# A helical minibinder for a Nocardia SH3 domain-containing protein

The target, an SH3 domain-containing protein from Nocardia salmonicida: MKVRLLLAAALTLGSTGLTALVGAPAAHAEQWCAWNPDTGGWYRNTTMNGPYNTYNLYTGNSSSCAKTGATVSEGAAIKLYCVEPNNANNWWAYIRTSSGAKGWVSLDNVQYNEIVAMCSS

The starting binder, 94 residues long: QRARPSISEEEAEEYKRALEEALRTFKEQLEELVRNGDESGFRALLRAFRNAMNRVREAYSEEDRGALDPYDREVWSKFREQMRNVVDQLERSQ

Computed backbone of the complex, before any changes:
Amino acid sequence: MKVRLLLAAALTLGSTGLTALVGAPAAHAEQWCAWNPDTGGWYRNTTMNGPYNTYNLYTGNSSSCAKTGATVSEGAAIKLYCVEPNNANNWWAYIRTSSGAKGWVSLDNVQYNEIVAMCSS
Amino acid sequence: QRARPSISEEEAEEYKRALEEALRTFKEQLEELVRNGDESGFRALLRAFRNAMNRVREAYSEEDRGALDPYDREVWSKFREQMRNVVDQLERSQ
């Protein structure tokens, strides 16, 4: 009863708008700006898939982190190692580009249809 | 400095139940994907979970969210455990 109502409402409401989340952290997530998850394990081969031509790689799972200096083009093949939400519940992916560069990108800009690992244990 | 919880005990319990229900639904659907060997629905499932968690939390003011953080922490911990278990299972089967 209650279960169906809440889930259905959440699924139909989508995004809340541009600046609604400029407050205190939303959840107890793992957020680090010097974070290099292990790349020796399981990963998914996929592509960048977002609205821009090029994406910066970041040193951690937030746009507030530094950029590594590497970039990756829209549609480019990547390895997706793991994902992790930051304190604002925005999801990021740790990836490797075909050139070998590693870093974080917003998960919204990554194609994924398969189960992926969490970066924190 | 003084943060007074403005939510009632009933509201806090409703919040906890909503978070737990989002997690329960996620776990059931994730287990179904794994059981069927068809992971193609995972992106939609993860986005639905993210949206549900955001919606439940966004119903409360920044001031009130501090009092609710322990419920979020518990649910996120269980979520990570479920994901770790499923990924471990899939990795072993490869």

The binder engages the site mainly through helices 2 and 3. On the target, Trp42, Trp91, Tyr112, Ile115 and Met118 offer nonpolar surface, while Arg44, Glu84, Asn89 and Asp108 supply charged and polar partners. All structures and binding effects here are computed, not measured, and may be mistaken.

Mutations always refer to the binder. Each variant is built on and compared with the best design so far, called the parent.

## 1. L46F

The predicted effect of L46F is much weaker target engagement. Leu46, on helix 2, packs against target Trp91, and with phenylalanine the complex cannot be modelled confidently. There may be no room for a rigid ring here.

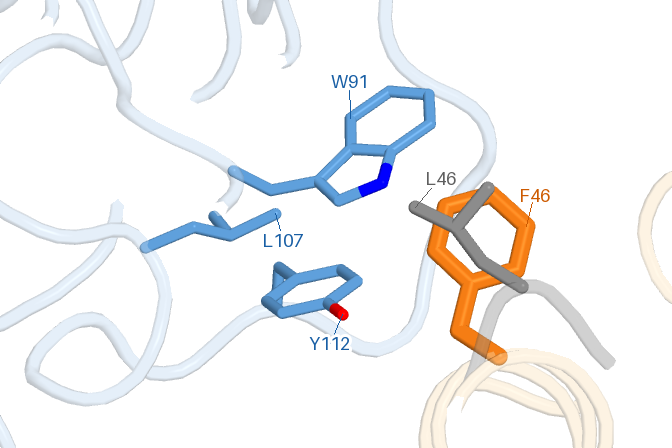
L46F overlaid on the parent's pose near target Trp91, Leu107 and Tyr112, with the old side chain gray, the new one orange and target residues blue. Each close-up shows one of several predicted models, with close polar atoms joined by dashes; the discussion ignores those that don't recur across predictions.

## 2. D69N/R80F

In silico, D69N/R80F should lower affinity sharply. On helix 3, Asp69 has no steady target contact, but Arg80 forms a salt bridge with target Glu84 and a hydrogen bond with Ser120. Phenylalanine can make neither, and no reliable pose emerges. Arg80 is the likelier cause, though the mutations are not separated.

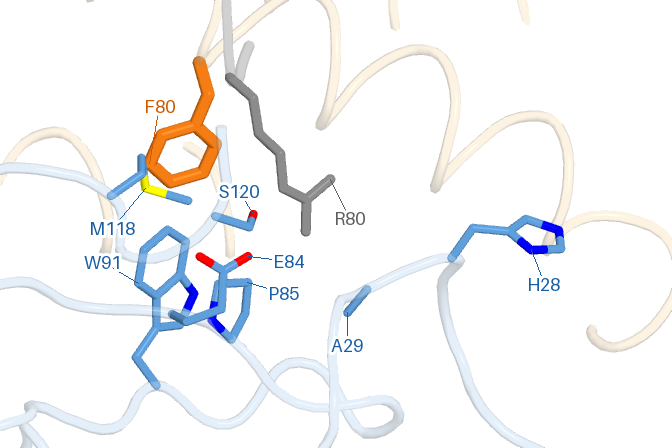
R80F overlaid on the parent's pose near target Glu84, Met118 and Ser120.

## 3. R43W

The predicted affinity of R43W trails the parent's. Arg43, on helix 2, hydrogen-bonds to the backbone of target Val110 and rests on Tyr112. Tryptophan trades that bond for packing on Leu107, keeping Tyr112. The binder shifts and, despite some new packing elsewhere, loses hydrogen bonds to target Asn89 and Asn90, so the bulk probably disturbs how the helix sits.

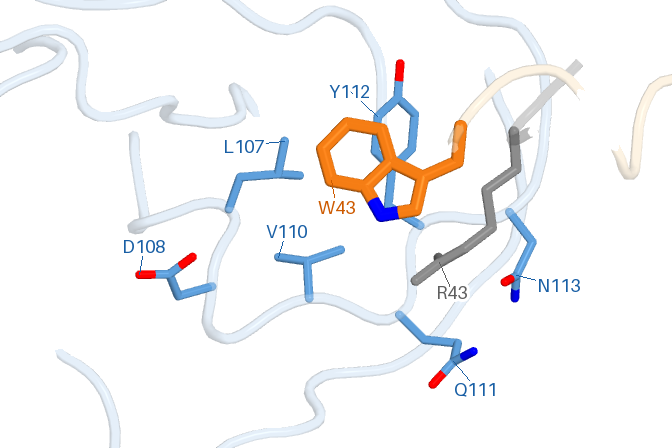
R43W beside target Leu107, Val110 and Tyr112.

## 4. T25M/R43I

Modelled engagement falls steeply with T25M/R43I. Thr25, on helix 1, makes no steady target contact, and isoleucine at 43 cannot replace arginine's hydrogen bond. With two mutations and no trustworthy pose, the cause stays open.

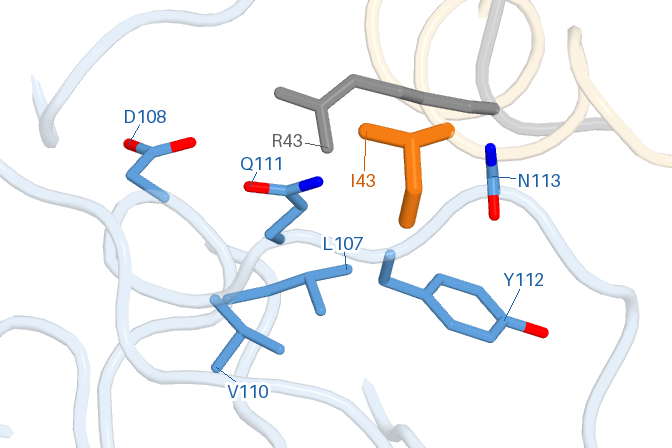
R43I near target Leu107, Val110 and Tyr112.

## 5. R43S

In silico, R43S should raise affinity. Serine gives up the bond to target Val110 but hydrogen-bonds to the backbone of Tyr112 while still packing on that residue. A small polar side chain plausibly lets helix 2 settle where larger ones cannot. This variant becomes the parent.

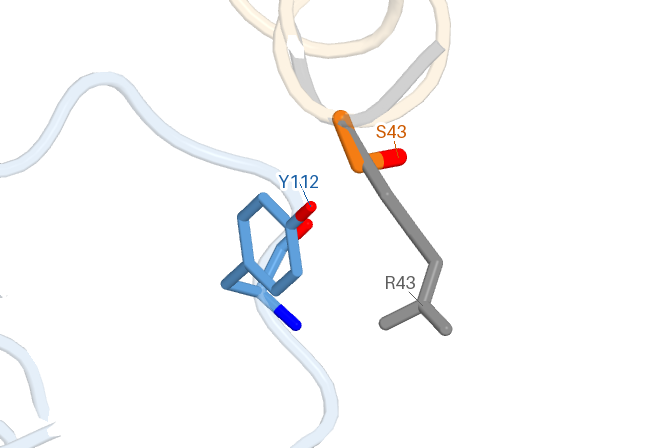
R43S beside target Tyr112, with the old binder overlaid on the new pose.

## 6. E39L

The computed affinity of E39L falls far short of the parent's. Glu39, on helix 2, forms a salt bridge with target Arg44, hydrogen-bonds to the Ile115 backbone and packs on Glu114 and Ile115. Leucine keeps only the packing. Added nonpolar contacts from helix 3 do not compensate, suggesting that the carboxylate is what matters.

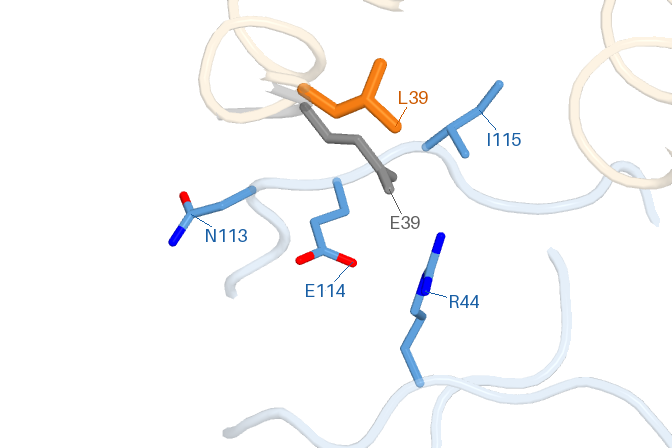
E39L beside target Arg44, Glu114 and Ile115.

## 7. L46R/R80F

Predicted engagement is greatly reduced by L46R/R80F, and the pose is unresolved. Leu46 now lies against both target Trp91 and Tyr112, a setting likely to be awkward for a charge. Replacing Arg80 forfeits its links to target Glu84, Ser120 and the His28 backbone. Either mutation could be responsible.

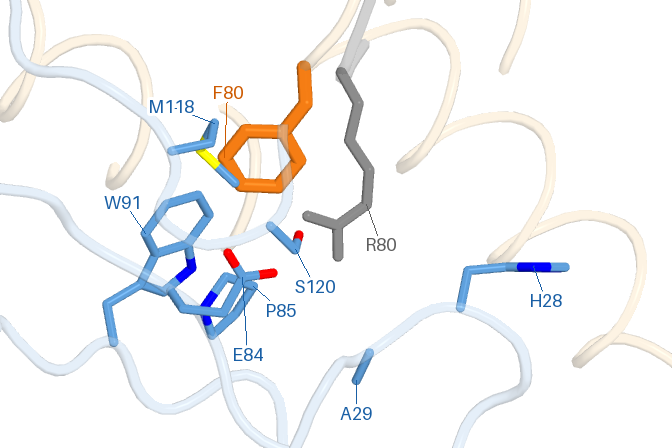
R80F overlaid on the parent's pose near target His28, Glu84 and Ser120.

## 8. R73F/M83F

In silico, R73F/M83F should weaken binding considerably. Both helix 3 positions keep their partners, 73 on target His28 and 83 on Met118. As the pose shifts, helix 2 gains contacts, but binder Phe79 leaves target Trp91, Val86 leaves Ile115 and Arg80 loses Ser120. One or both rings may be displacing helix 3.

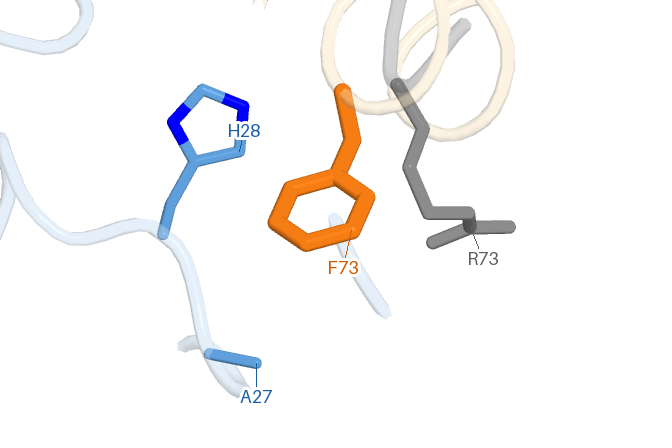
R73F beside target Ala27 and His28.

## 9. R50V

The predicted affinity of R50V is far below the parent's. Arg50, on helix 2, now packs on target Trp91 and forms a salt bridge with Asp108. Valine has neither the reach nor the charge and makes no steady contact. The binder adopts a different pose, consistent with the loss of an anchor.

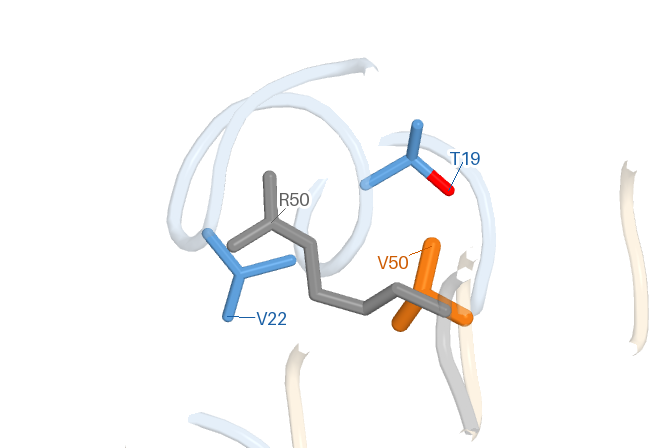
R50V near target Thr19 and Val22, with the old binder overlaid on the new pose.

## 10. F42W

Modelled engagement with F42W is comparable to the parent's. At this helix 2 position, tryptophan covers target Tyr112, Glu114 and Ile115 just as phenylalanine does. The larger ring seems tolerated, although binder Leu46 loses target Tyr112 and Arg50 loses its salt bridge. The parent keeps Phe42.

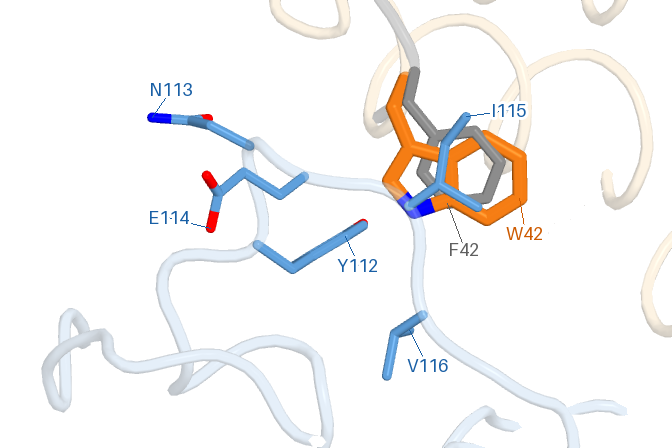
F42W beside target Tyr112, Glu114 and Ile115, with the old binder overlaid on the new pose.

## 11. N54S

In silico, N54S should leave affinity about the same. Asn54, on helix 2, packs on and hydrogen-bonds to target Asn89, which the shorter serine only grazes. That bond apparently contributes little, and the mutation is not kept.

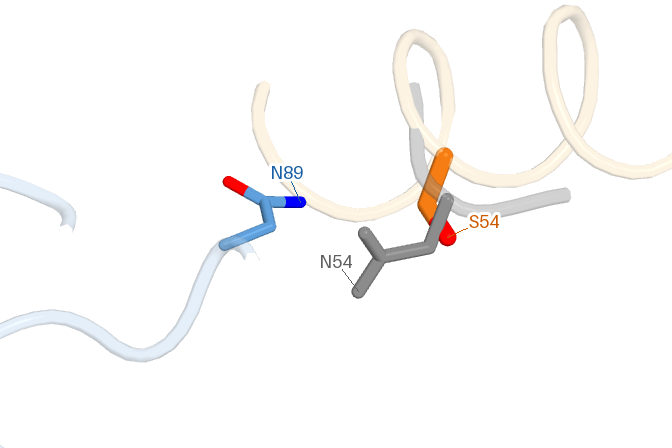
N54S beside target Asn89.

## 12. E39S/F42I

The computed affinity of E39S/F42I trails the parent's by a wide margin. Glu39's salt bridge to target Arg44 disappears, as does Phe42's packing on Tyr112, Glu114 and Ile115. The binder lies differently, and neither smaller residue holds a steady contact. The two losses cannot be weighed separately.

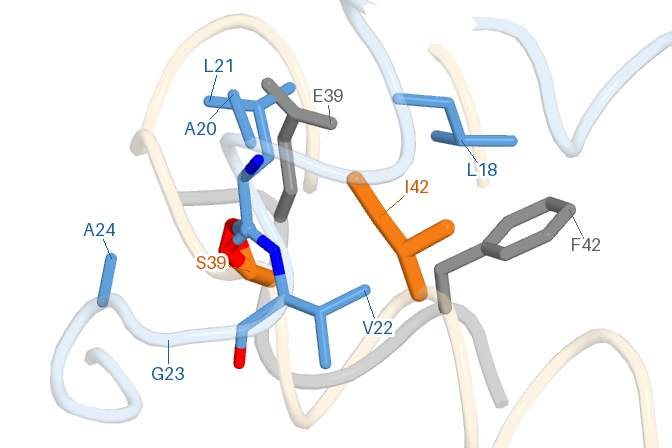
E39S/F42I near target Leu18, Leu21 and Val22, with the old binder overlaid on the new pose.

## 13. F79P

Predicted engagement drops heavily with F79P. Phe79 packs on target Trp91 and Met118, whereas proline only brushes Met118. Lacking an amide hydrogen, proline probably also distorts helix 3. Neighboring Arg80 loses its bond to target Ser120, and new contacts elsewhere do not make up the difference.

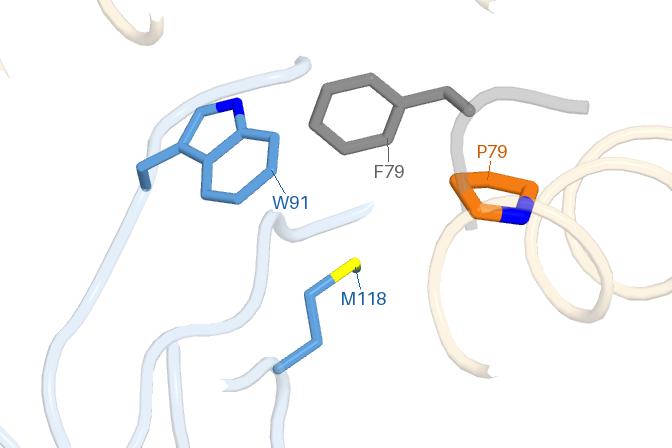
F79P beside target Trp91 and Met118.

## 14. N54L

In silico, N54L should make little difference to affinity. Leucine cannot form asparagine's hydrogen bond and makes only glancing contact with target Asn89. A few contacts lapse elsewhere, including binder Arg50's salt bridge, without evident cost. Position 54 looks permissive, and the parent stands.

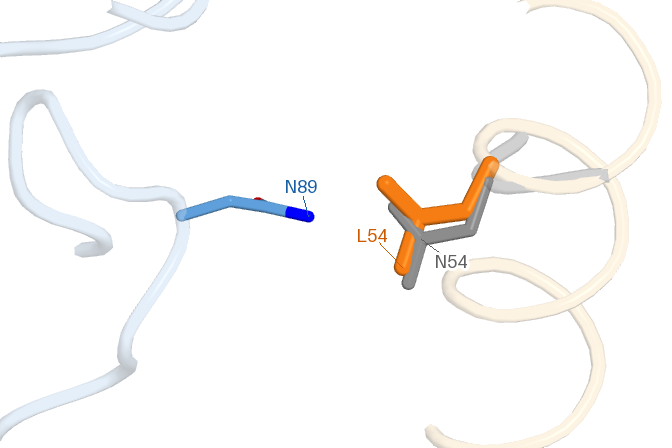
N54L beside target Asn89, with the old binder overlaid on the new pose.

## 15. F42N

The predicted affinity of F42N is much lower than the parent's. A small polar amide replaces the ring that covers target Tyr112, Glu114 and Ile115, and no dependable pose is found. Since tryptophan is tolerated, the position seems to need a broad nonpolar face.

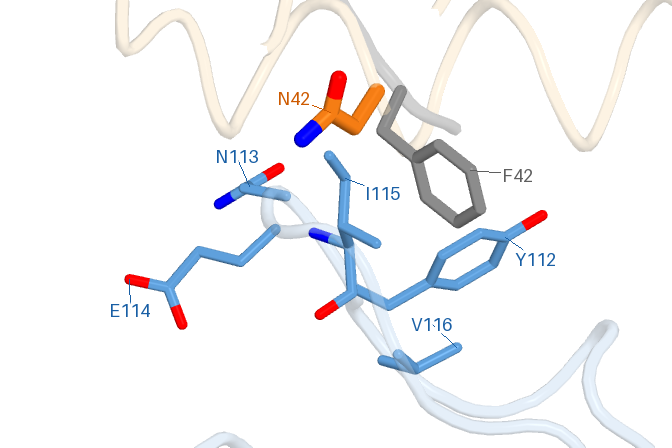
F42N overlaid on the parent's pose near target Tyr112, Glu114 and Ile115.

## 16. V87E

Modelled engagement is reduced by V87E. Val87, on helix 3, packs on target Trp42 and Ala117. Glutamate keeps both and adds hydrogen bonds to Ser121 and the Met118 backbone, while binder Arg73 slips off target His28. The new bonds may not repay the cost of stripping water from a carboxylate.

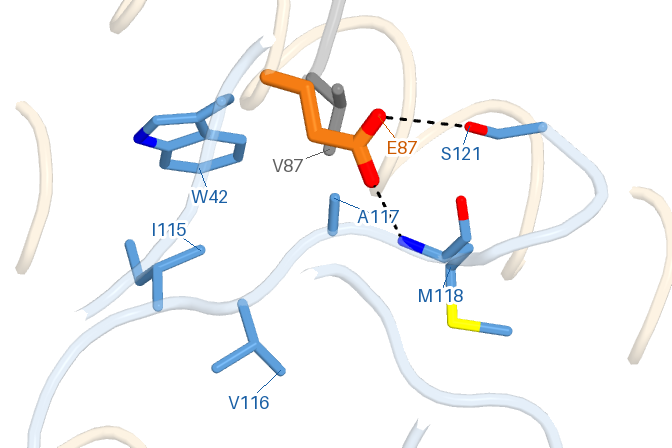
V87E beside target Trp42, Ala117, Met118 and Ser121.

## 17. D69Q/E91R

In silico, D69Q/E91R should increase affinity. Asp69 contacts target Ala27 and His28 in the parent, while glutamine has no steady partner. Near the end of helix 3, Arg91 packs on target Trp42 as glutamate did, and binder Arg50 gains a backbone hydrogen bond to target Asn89. Arginine may suit the tryptophan ring better, and removing two acids may help near an acidic site, but neither mutation is tested alone. Both are carried forward.

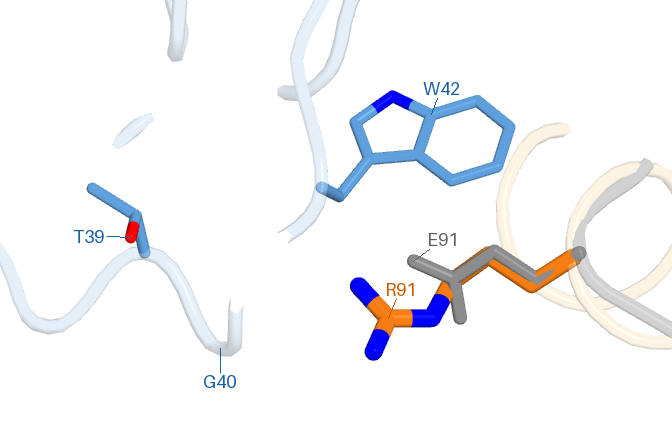
E91R beside target Gly40 and Trp42, with the old binder overlaid on the new pose.

## 18. R2K

The computed affinity of R2K roughly equals the parent's. This swap in the N-terminal loop preserves the charge, and neither residue contacts the target steadily. It is not retained.

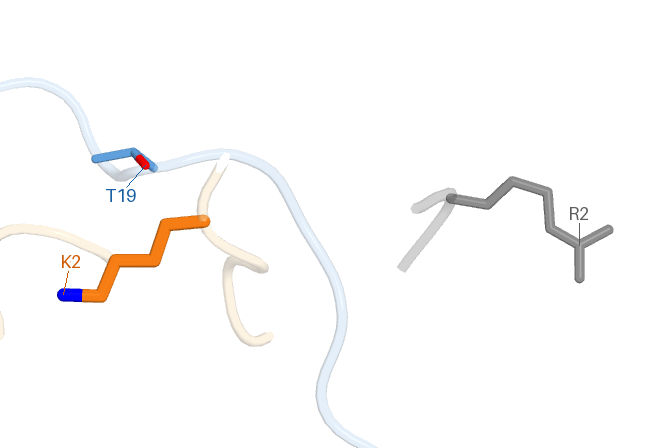
R2K near target Thr19, with the old binder overlaid on the new pose.

## 19. F79L

Predicted engagement improves with F79L. Leucine keeps the packing on target Trp91 and Met118 and, unlike proline, suits a helix. Binder Phe49 now reaches target Trp91 as Trp76 leaves it, and Arg57 gains contacts with target Asn87 and Ala88, while binder Asn54 and Arg80 lose some contact. The smaller side chain may let the helices repack around the target's tryptophan. The mutation is kept.

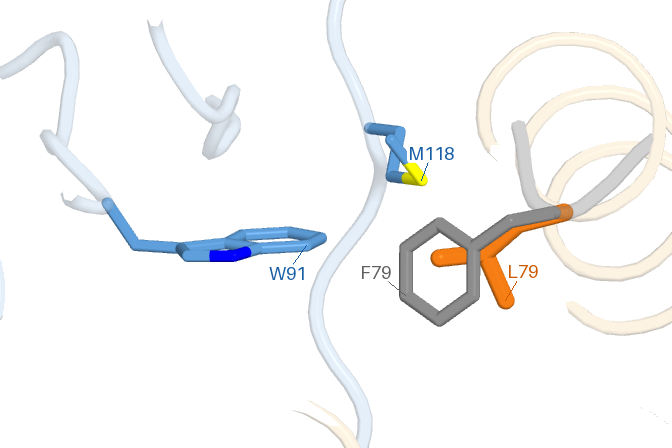
F79L beside target Trp91 and Met118, with the old binder overlaid on the new pose.

## What the target wants

The best design carries R43S/D69Q/F79L/E91R, with a confidently modelled interface and predicted binding far better than at the start. In this complex, binder Gln69 and Arg91 hydrogen-bond to the backbones of target Asn87 and Gly40, respectively.

Its sequence: QRARPSISEEEAEEYKRALEEALRTFKEQLEELVRNGDESGFSALLRAFRNAMNRVREAYSEEDRGALQPYDREVWSKLREQMRNVVDQLRRSQ

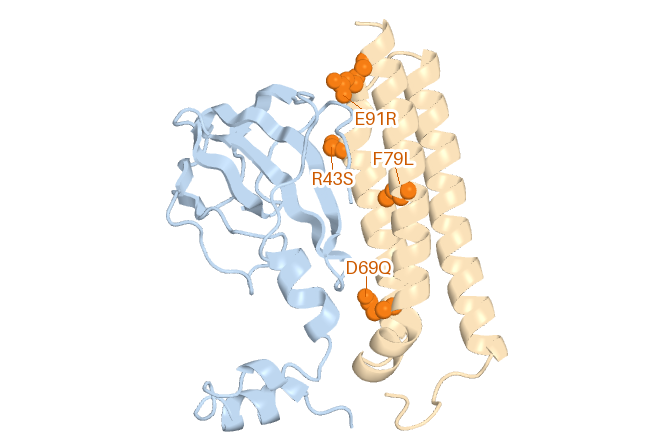
The final complex, with the target pale blue, the binder pale orange and the mutated side chains as orange spheres.

The predictions favor a nonpolar core of well-sized side chains: an aromatic at binder position 42 over target Tyr112 and Ile115, leucines at 46 and 79 against target Trp91, and valine at 87 against target Trp42. Around it, they favor binder Glu39 paired with target Arg44, Arg50 spanning target Trp91 and Asp108, and a small polar residue at 43 for the target's Tyr112 backbone. Evidence for binder Arg80 opposite target Glu84, and for Gln69 with Arg91, comes only from double mutations. Binder positions 2 and 54 tolerate the replacements tried.

They disfavor added bulk at binder positions 43 and 46, phenylalanines at 73 and 83 together, proline at 79, polar replacements at 42 or 87, and nonpolar replacements for the charged anchors at 39 and 50.